The target is the flagellar FliJ protein from Pseudomonadota.

Target sequence: MFDWLRQLLLSAKARRELLEVLEHQAQAAKEQLNESLLLAHTATHPETKVTRLEFAKSKFAELQTIAAEHPRIRLTNEQEVDAAIKLLEEEFAQAGYYAMAEARRRQSVSAHVNLSQEAEKLLAINRERR

Starting nanobody (VHH), numbered sequentially along the chain: EVQLVESGGRLVRTGGSLRLSCAASGYTIIDYVMGWFRQAPGKEREVVAAIIVRFNITWYADSVKGRFTISRDNAKNTVYLQMNSLKPEDTAVYYCARGGVTIVGGVAGFGGAYWGQGTQVTVSS

Predicted structure:
Amino acid sequence: MFDWLRQLLLSAKARRELLEVLEHQAQAAKEQLNESLLLAHTATHPETKVTRLEFAKSKFAELQTIAAEHPRIRLTNEQEVDAAIKLLEEEFAQAGYYAMAEARRRQSVSAHVNLSQEAEKLLAINRERR
Amino acid sequence: EVQLVESGGRLVRTGGSLRLSCAASGYTIIDYVMGWFRQAPGKEREVVAAIIVRFNITWYADSVKGRFTISRDNAKNTVYLQMNSLKPEDTAVYYCARGGVTIVGGVAGFGGAYWGQGTQVTVSS
Repeated sequence: MFDWLRQLLLSAKARRELLEVLEHQAQAAKEQLNESLLLAHTATHPETKVTRLEFAKSKFAELQTIAAEHPRIRLTNEQEVDAAIKLLEEEFAQAGYYAMAEARRRQSVSAHVNLSQEAEKLLAINRERR
Repeated sequence: EVQLVESGGRLVRTGGSLRLSCAASGYTIIDYVMGWFRQAPGKEREVVAAIIVRFNITWYADSVKGRFTISRDNAKNTVYLQMNSLKPEDTAVYYCARGGVTIVGGVAGFGGAYWGQGTQVTVSS
């Protein structure tokens, strides 16, 4: 059997398998990004909002890194995500949320518990529909 | 006056598809987070999908990922829920909701949310 042809087919298979792994990784990061942006909007605690926005920025950066090497994986809504992040950064700065979150981090760990509970309560407000 | 009117719920067979609509009036949806909730008989109401309308950034509950799609038409001031590969466990009353404050004017979740009357979806075996 032609060794160069076998090596070419194995290389193509490996490349295809790598792309499938990266696509799966990118999809997971996109879901985490979208969830964190939603929670940054919907949470009431300033520390919670800042934490969720920072996590979203981290996931967006991860996606941009993947896309720089594999352009077909790039988010179709990359510009919209960037604009959403920048708008939230401006709003949080004007509201003083970064200062509030920094002071709370130095004083308490209880904000972590409130983050989970408040986001769940806001998303579950249908229980109060009457 | 803010109103949300859901429509499109009906009886469908397992594996079928259905599209729900939520027509909003009294405000412009582009400035808000919009969402779909559902309540099955004997269960708590749960969030199904949400959208940051201006940026078309979507979120889905794990139970519906890959099967349901939230979308919007800003010109019609309407949000949609496309439901594919329907299962009997999707049987519920589906509600549309608006988040509290605008994305531009400040940030809060669904606190102070407005709700529609709901539309019944029934998935038979």

All structures and binding changes described here are computational predictions, and none has been checked by measurement.

## Trial 1: Phe55Ile + Ile57Val

Both mutations shrink hydrophobic side chains in CDR2. The starting design has no reliable placement on the target, so the old residues have no assignable contacts.

According to the prediction, the variant binds worse than the starting design, which remains the parent sequence. The variant cannot be placed either, leaving the loss unexplained.

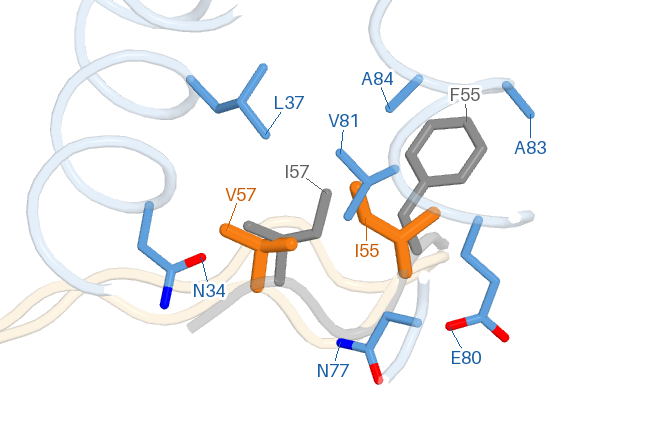
Phe55Ile + Ile57Val near target Asn34, Leu37, Val81 and Ala84, with old side chains gray, new ones orange and target residues blue. Dashes in these pictures mark polar contacts in a single prediction; some don't hold up in repeat predictions, and the text doesn't count them.

## Trial 2: Val33Trp + Ile103Phe

Aromatic rings replace Val33 in CDR1 and Ile103 in CDR3, neither of which has known partners.

The result is a predicted loss of affinity, and the pair is dropped. No dependable binding geometry emerges to show why.

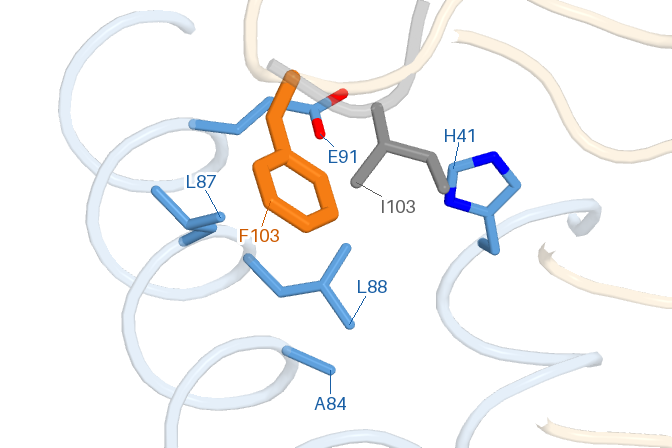
Ile103Phe near target His41, Leu87, Leu88 and Glu91, with the old binder overlaid on the new pose.

## Trial 3: Val101Thr

In CDR3, Val101, also without defined contacts, exchanges a methyl group for a hydroxyl.

The computed effect on binding is strongly favorable, and the variant becomes the parent sequence. The nanobody now adopts a well-defined pose, in which Thr101 only grazes target His41. Valine and threonine are similar in shape, so polarity probably matters, but this faint contact does not explain so large a gain.

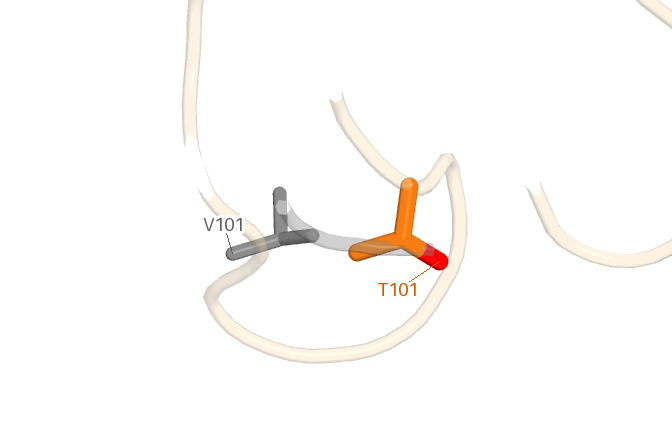
Val101Thr, with the old binder overlaid on the new pose and no target residue near enough to draw.

## Trial 4: Val33His + Ile51Phe

Val33 rests against target Leu38, His41 and Thr42, while Ile51 in CDR2 just brushes target Leu38.

This variant is predicted to bind far worse than the parent sequence and is discarded. It has no reliable pose. Either ring could crowd the area around target Leu38, but their effects cannot be separated.

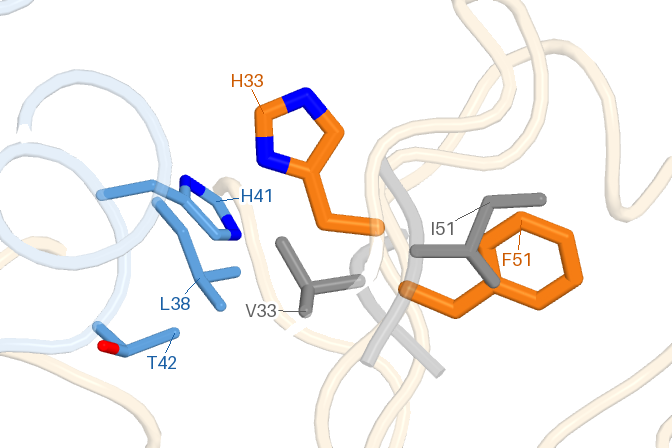
Val33His + Ile51Phe beside target Leu38, His41 and Thr42.

## Trial 5: Ile57Ala + Gly109Asn

Ile57 lies against target Asn34, Leu37 and Val81. Gly109 in CDR3 forms a backbone-to-backbone hydrogen bond with target Thr42.

Predicted affinity falls sharply, so the parent sequence stands. The defined pose disappears. Alanine removes hydrophobic surface, and asparagine restricts a backbone that glycine leaves flexible, so either could be responsible.

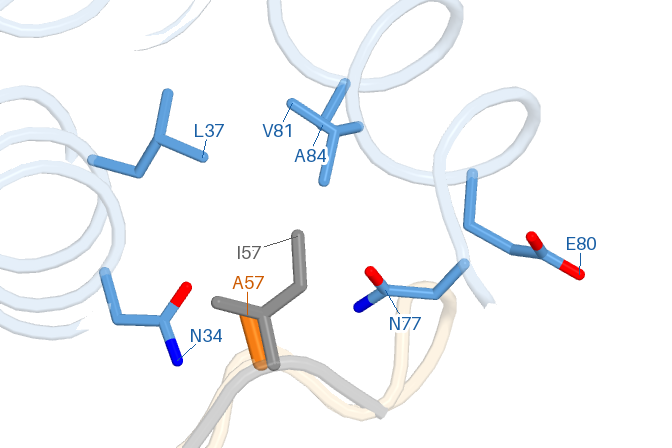
Ile57Ala, overlaid on the earlier pose, near target Asn34, Leu37 and Val81.

## Trial 6: Thr58Arg + Gly99Leu

The backbone of Thr58 in CDR2 hydrogen-bonds to target Asn34, while Gly99 in CDR3 has no consistent partner.

The modelled effect on binding is favorable, and both mutations enter the parent sequence. Arg58 keeps the backbone bond, and Leu99 lightly contacts target Thr42 and Leu122.

As the nanobody shifts, its Ala113 backbone gains a hydrogen bond to target Asn126, and its Arg45 approaches the like-charged target Arg127. Binder Ala108 and Gly109 lose their respective contacts with target Thr44 and Thr42. The new seating may be better overall, but neither mutation can be credited alone.

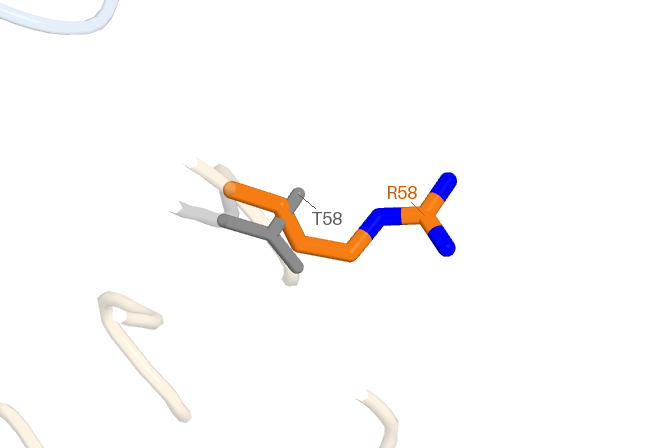
Thr58Arg, with no target residue close enough to show.

## Trial 7: Arg58Thr + Thr101Val

Two positions revert to their starting residues. Arg58 bonds to target Asn34 through its backbone, and Thr101 skims target His41.

The prediction has this variant binding far worse, so Arg58 and Thr101 stay. The nanobody can no longer be placed reliably. That fits the value of Thr101 in trial 3, although losing Arg58 may contribute.

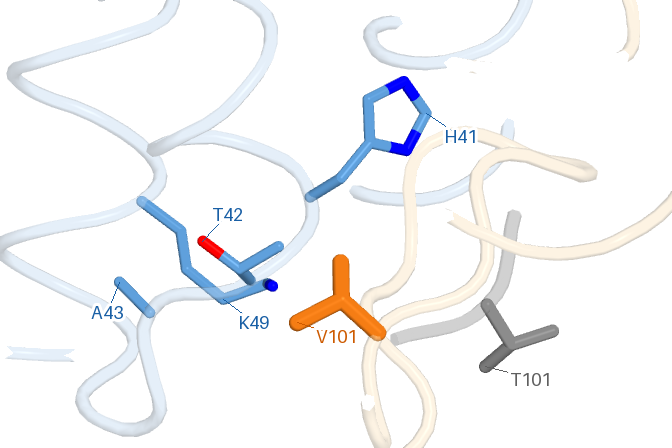
Thr101Val, overlaid on the earlier pose, near target His41, Thr42 and Ala43.

## Trial 8: Ile52Tyr

Ile52 in CDR2 nestles against target Leu37, Leu38 and His41.

The mutation gives a predicted affinity loss, and the parent sequence is unchanged. Tyr52 contacts target Leu38 and His41 but not Leu37, and the nanobody binds in a different orientation. The long, rigid ring may fit poorly among its present neighbors.

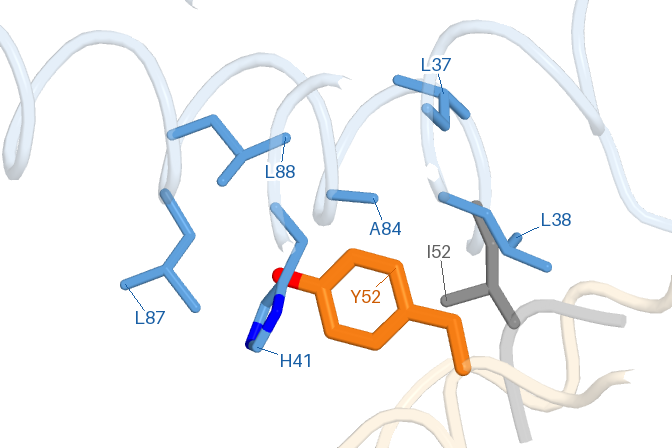
Ile52Tyr among target Leu37, Leu38, His41 and Leu88.

## Trial 9: Tyr114Leu

Tyr114, at the end of CDR3, makes only marginal contact with target Asn126.

The computed effect on binding is about neutral, and Tyr114 is retained. Leu114 has no persistent partner. A shift brings binder Ile103 against target Glu91 and separates binder Arg45 from target Arg127, while binder Phe37 and Val47 leave target Leu123 and Ser116. These changes may roughly cancel.

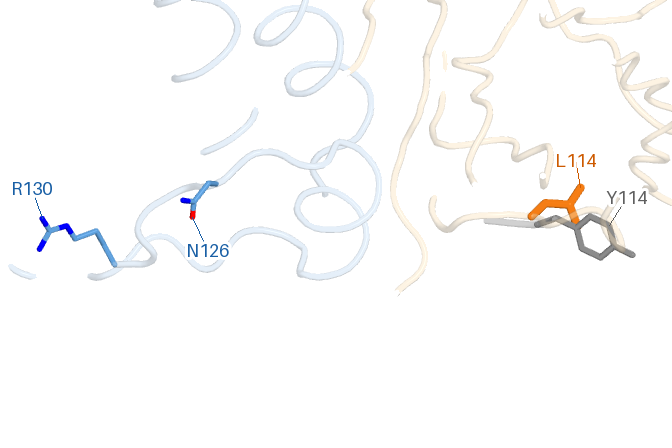
Tyr114Leu near target Asn126 and Arg130.

## Trial 10: Val33Ser + Ile52Tyr

Val33 contacts target Leu38, His41 and Thr42, and Ile52 covers an overlapping patch of target Leu37, Leu38 and His41.

The variant is predicted to bind better than the parent sequence and replaces it. In a new orientation, Ser33 hydrogen-bonds to target His41, and Tyr52 lies against target Leu38, His41 and Leu88.

Ile52Tyr alone is unfavorable in the same background (trial 8), so Val33Ser makes the difference when tyrosine is present. The small serine plausibly leaves room for the ring while giving the histidine a polar partner. Serine alone is untested.

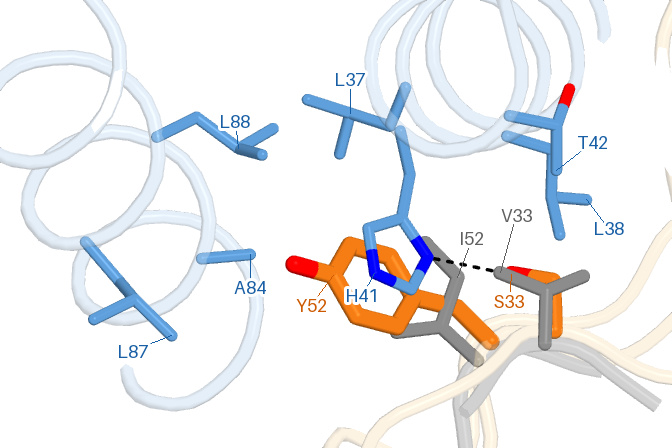
Val33Ser + Ile52Tyr beside target Leu38, His41, Thr42 and Leu88.

## Trial 11: Leu99Tyr

Leu99 now sits against target Thr42.

Predicted affinity drops, and leucine stays. Tyr99 still reaches target Thr42, but the nanobody moves. Its Trp59 gains contact with target Leu38, while its Thr101 and Phe110 lose their packing against target Ala43 and Glu35. The larger ring may push CDR3 out of position.

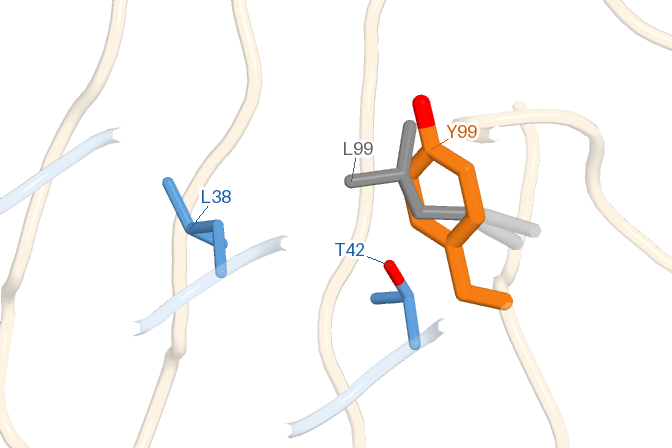
Leu99Tyr beside target Leu38 and Thr42.

## Trial 12: Tyr52Gly + Trp59Phe

In CDR2, Tyr52 contacts target Leu38, His41 and Leu88, and Trp59 leans on target Glu35.

The modelled effect on binding is strongly unfavorable, and neither mutation is kept. No trustworthy pose remains. Removing the tyrosine side chain probably leaves a gap, though the smaller ring at position 59 may also cost contact.

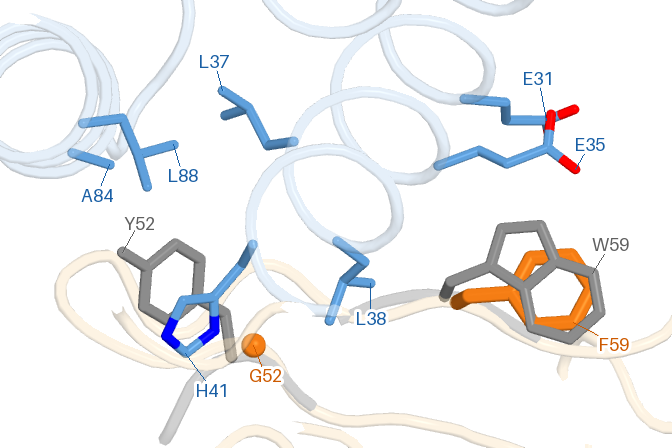
Tyr52Gly + Trp59Phe, overlaid on the earlier pose, near target Glu35, Leu38, His41 and Leu88.

## Trial 13: Leu99Gly + Gly111Glu

Leu99 touches target Thr42, whereas Gly111, also in CDR3, has no regular partner.

The variant is expected to bind far worse than the parent sequence and is set aside. Neither new residue holds a contact. In the shifted pose, binder Thr101 loses its packing against target Ala43, and binder Phe110 leaves target Glu35 and Leu38. Lost leucine bulk or the added charged side chain could be unsettling the loop.

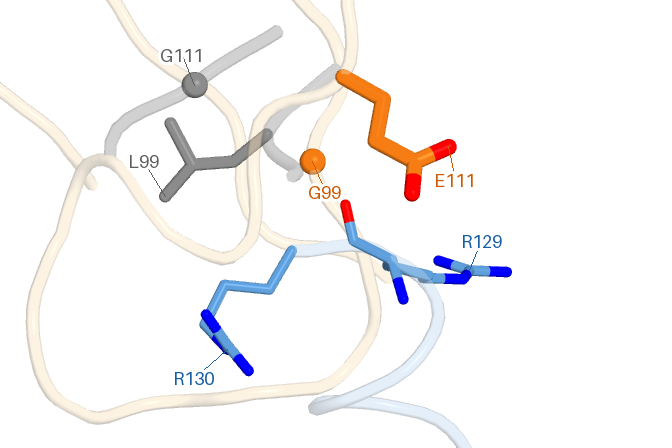
Leu99Gly + Gly111Glu with target Arg129 and Arg130, the old binder overlaid on the new pose.

## Trial 14: Phe55Leu

Phe55 spreads across a helical patch formed by target Glu80, Ala83, Ala84 and Leu87.

The predicted affinity loss is large, so Phe55 remains. The variant has no dependable placement. Hydrophobicity alone seems insufficient here: the small alanines probably leave a shallow surface that a flat ring covers better than a branched chain.

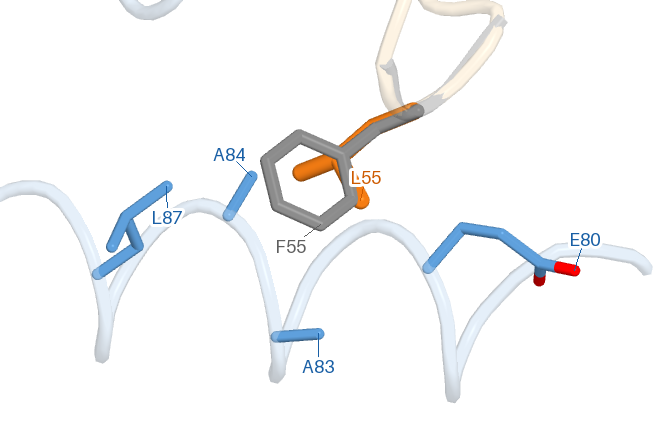
Phe55Leu, overlaid on the earlier pose, against target Glu80, Ala83, Ala84 and Leu87.

## Trial 15: Ile51Tyr

Ile51 has only a glancing contact with target Leu38.

The computed effect on binding is strongly unfavorable, and the mutation is rejected. The pose becomes uncertain, which so small a contact does not explain. This position usually faces the nanobody core, so a ring may distort CDR2, a reading also compatible with Ile51Phe in trial 4.

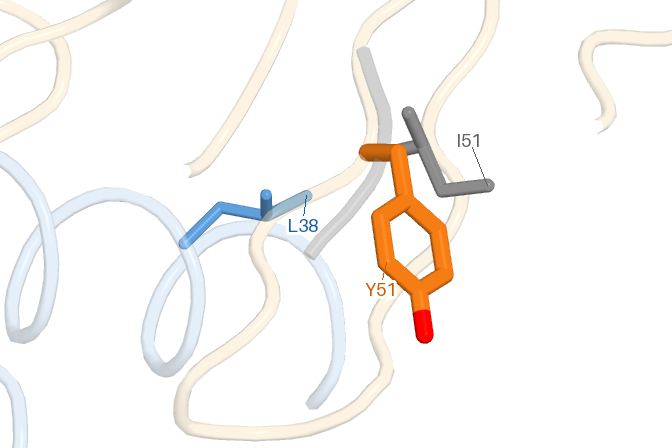
Ile51Tyr, overlaid on the earlier pose, near target Leu38.

## Trial 16: Tyr52Ser

Tyr52 spans target Leu38, His41 and Leu88. Serine offers a hydroxyl without the ring.

According to the prediction, the variant binds far worse, and Tyr52 stays. No reliable pose is found. Together with trial 12, this suggests that position 52 needs bulk to bridge the two helical segments.

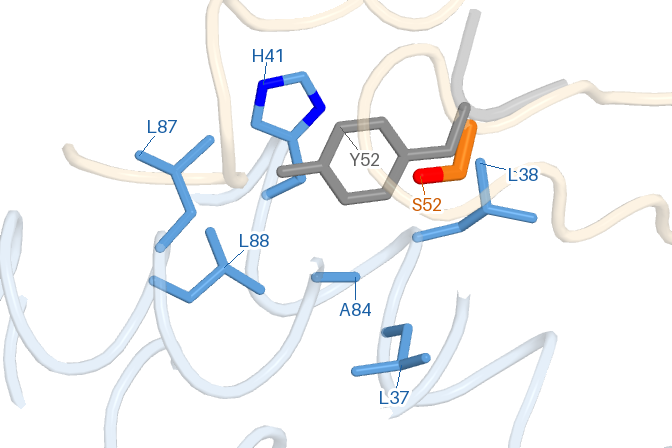
Tyr52Ser, overlaid on the earlier pose, near target Leu38, His41 and Leu88.

## Trial 17: Ala50Met

Ala50, at the start of CDR2, sits directly against target Leu38.

Predicted affinity falls steeply, and alanine is retained. Met50 keeps that contact, but the pose shifts, costing binder Thr101 its packing against target Ala43 and binder Phe110 its contacts with target Glu35 and Leu38. The longer side chain probably acts as a wedge.

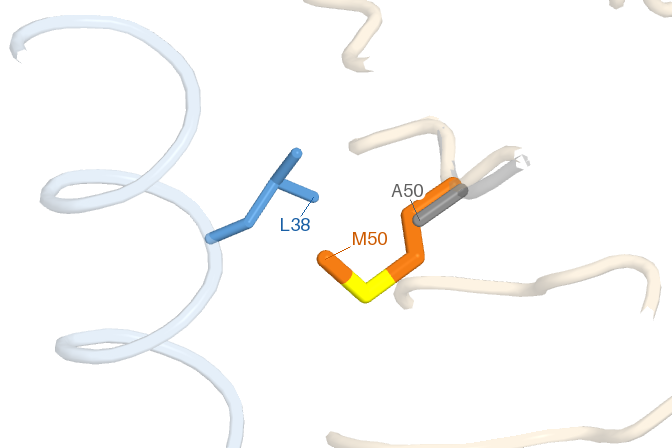
Ala50Met against target Leu38.

## Trial 18: Thr101Leu + Ala108Leu

Thr101 now hydrogen-bonds to the backbones of target Thr42 and Ala43 and to the Thr42 side chain, and it also rests on Ala43. Ala108 in CDR3 grazes target Leu39, Thr48 and Arg52.

The modelled effect on binding is strongly unfavorable, and the parent sequence stands. The variant lacks a defined pose. Leucine cannot replace the hydrogen bonds of a hydroxyl, which is a likely cause, although crowding at position 108 is also possible.

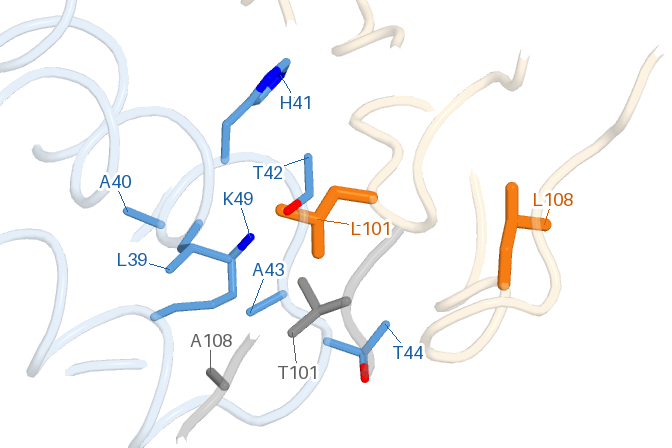
Thr101Leu + Ala108Leu, overlaid on the earlier pose, near target Leu39, Thr42, Ala43 and Thr44.

## The final design and what the predictions favor

The best design comes from trial 10 and carries Val33Ser + Ile52Tyr + Thr58Arg + Gly99Leu + Val101Thr. It is predicted to bind far better than the starting nanobody, through a confidently modelled interface.

Final sequence: EVQLVESGGRLVRTGGSLRLSCAASGYTIIDYSMGWFRQAPGKEREVVAAIYVRFNIRWYADSVKGRFTISRDNAKNTVYLQMNSLKPEDTAVYYCARLGTTIVGGVAGFGGAYWGQGTQVTVSS

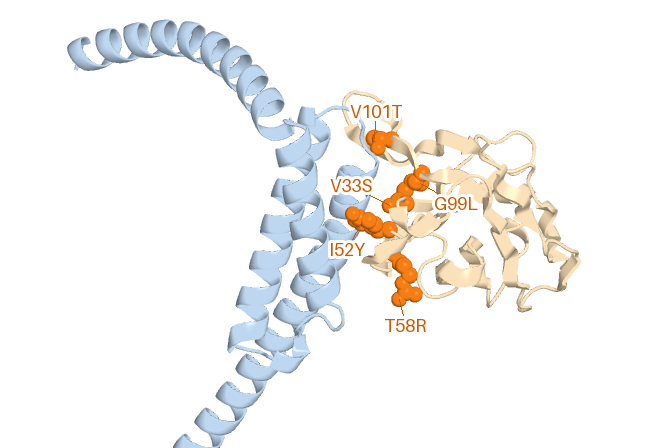
The final complex, with the target pale blue, the binder pale orange and side chains that differ from the start as orange spheres.

The predictions favor a binder that covers the hydrophobic surface of two helical segments, around target Leu38 and Ala84. CDR2 does much of this, with the bulky Tyr52 reaching from target Leu38 to Leu88, the aromatic Phe55 over target Ala83 and Ala84, and the small Ala50 against target Leu38. Binder Ile57, Trp59 and Phe110 extend the packing. A salt bridge from framework Lys65 to target Glu31 is modelled but untested, and Arg58 reaches target Asn34 only through its own backbone.

Around target His41, Thr42 and Ala43, the predictions favor small hydroxyl-bearing side chains on the binder: threonine at 101, and serine at 33 when paired with Tyr52. Beside them, leucine suits position 99 better than tyrosine.

They argue against shrinking binder positions 52 and 55, enlarging 50, putting a ring at 51 or making 101 nonpolar. Rings at 33 also fare poorly, though they appear only alongside other mutations. Positions 33 and 52 are best varied together, since the same tyrosine lowers predicted affinity beside Val33 and belongs to the best design beside Ser33.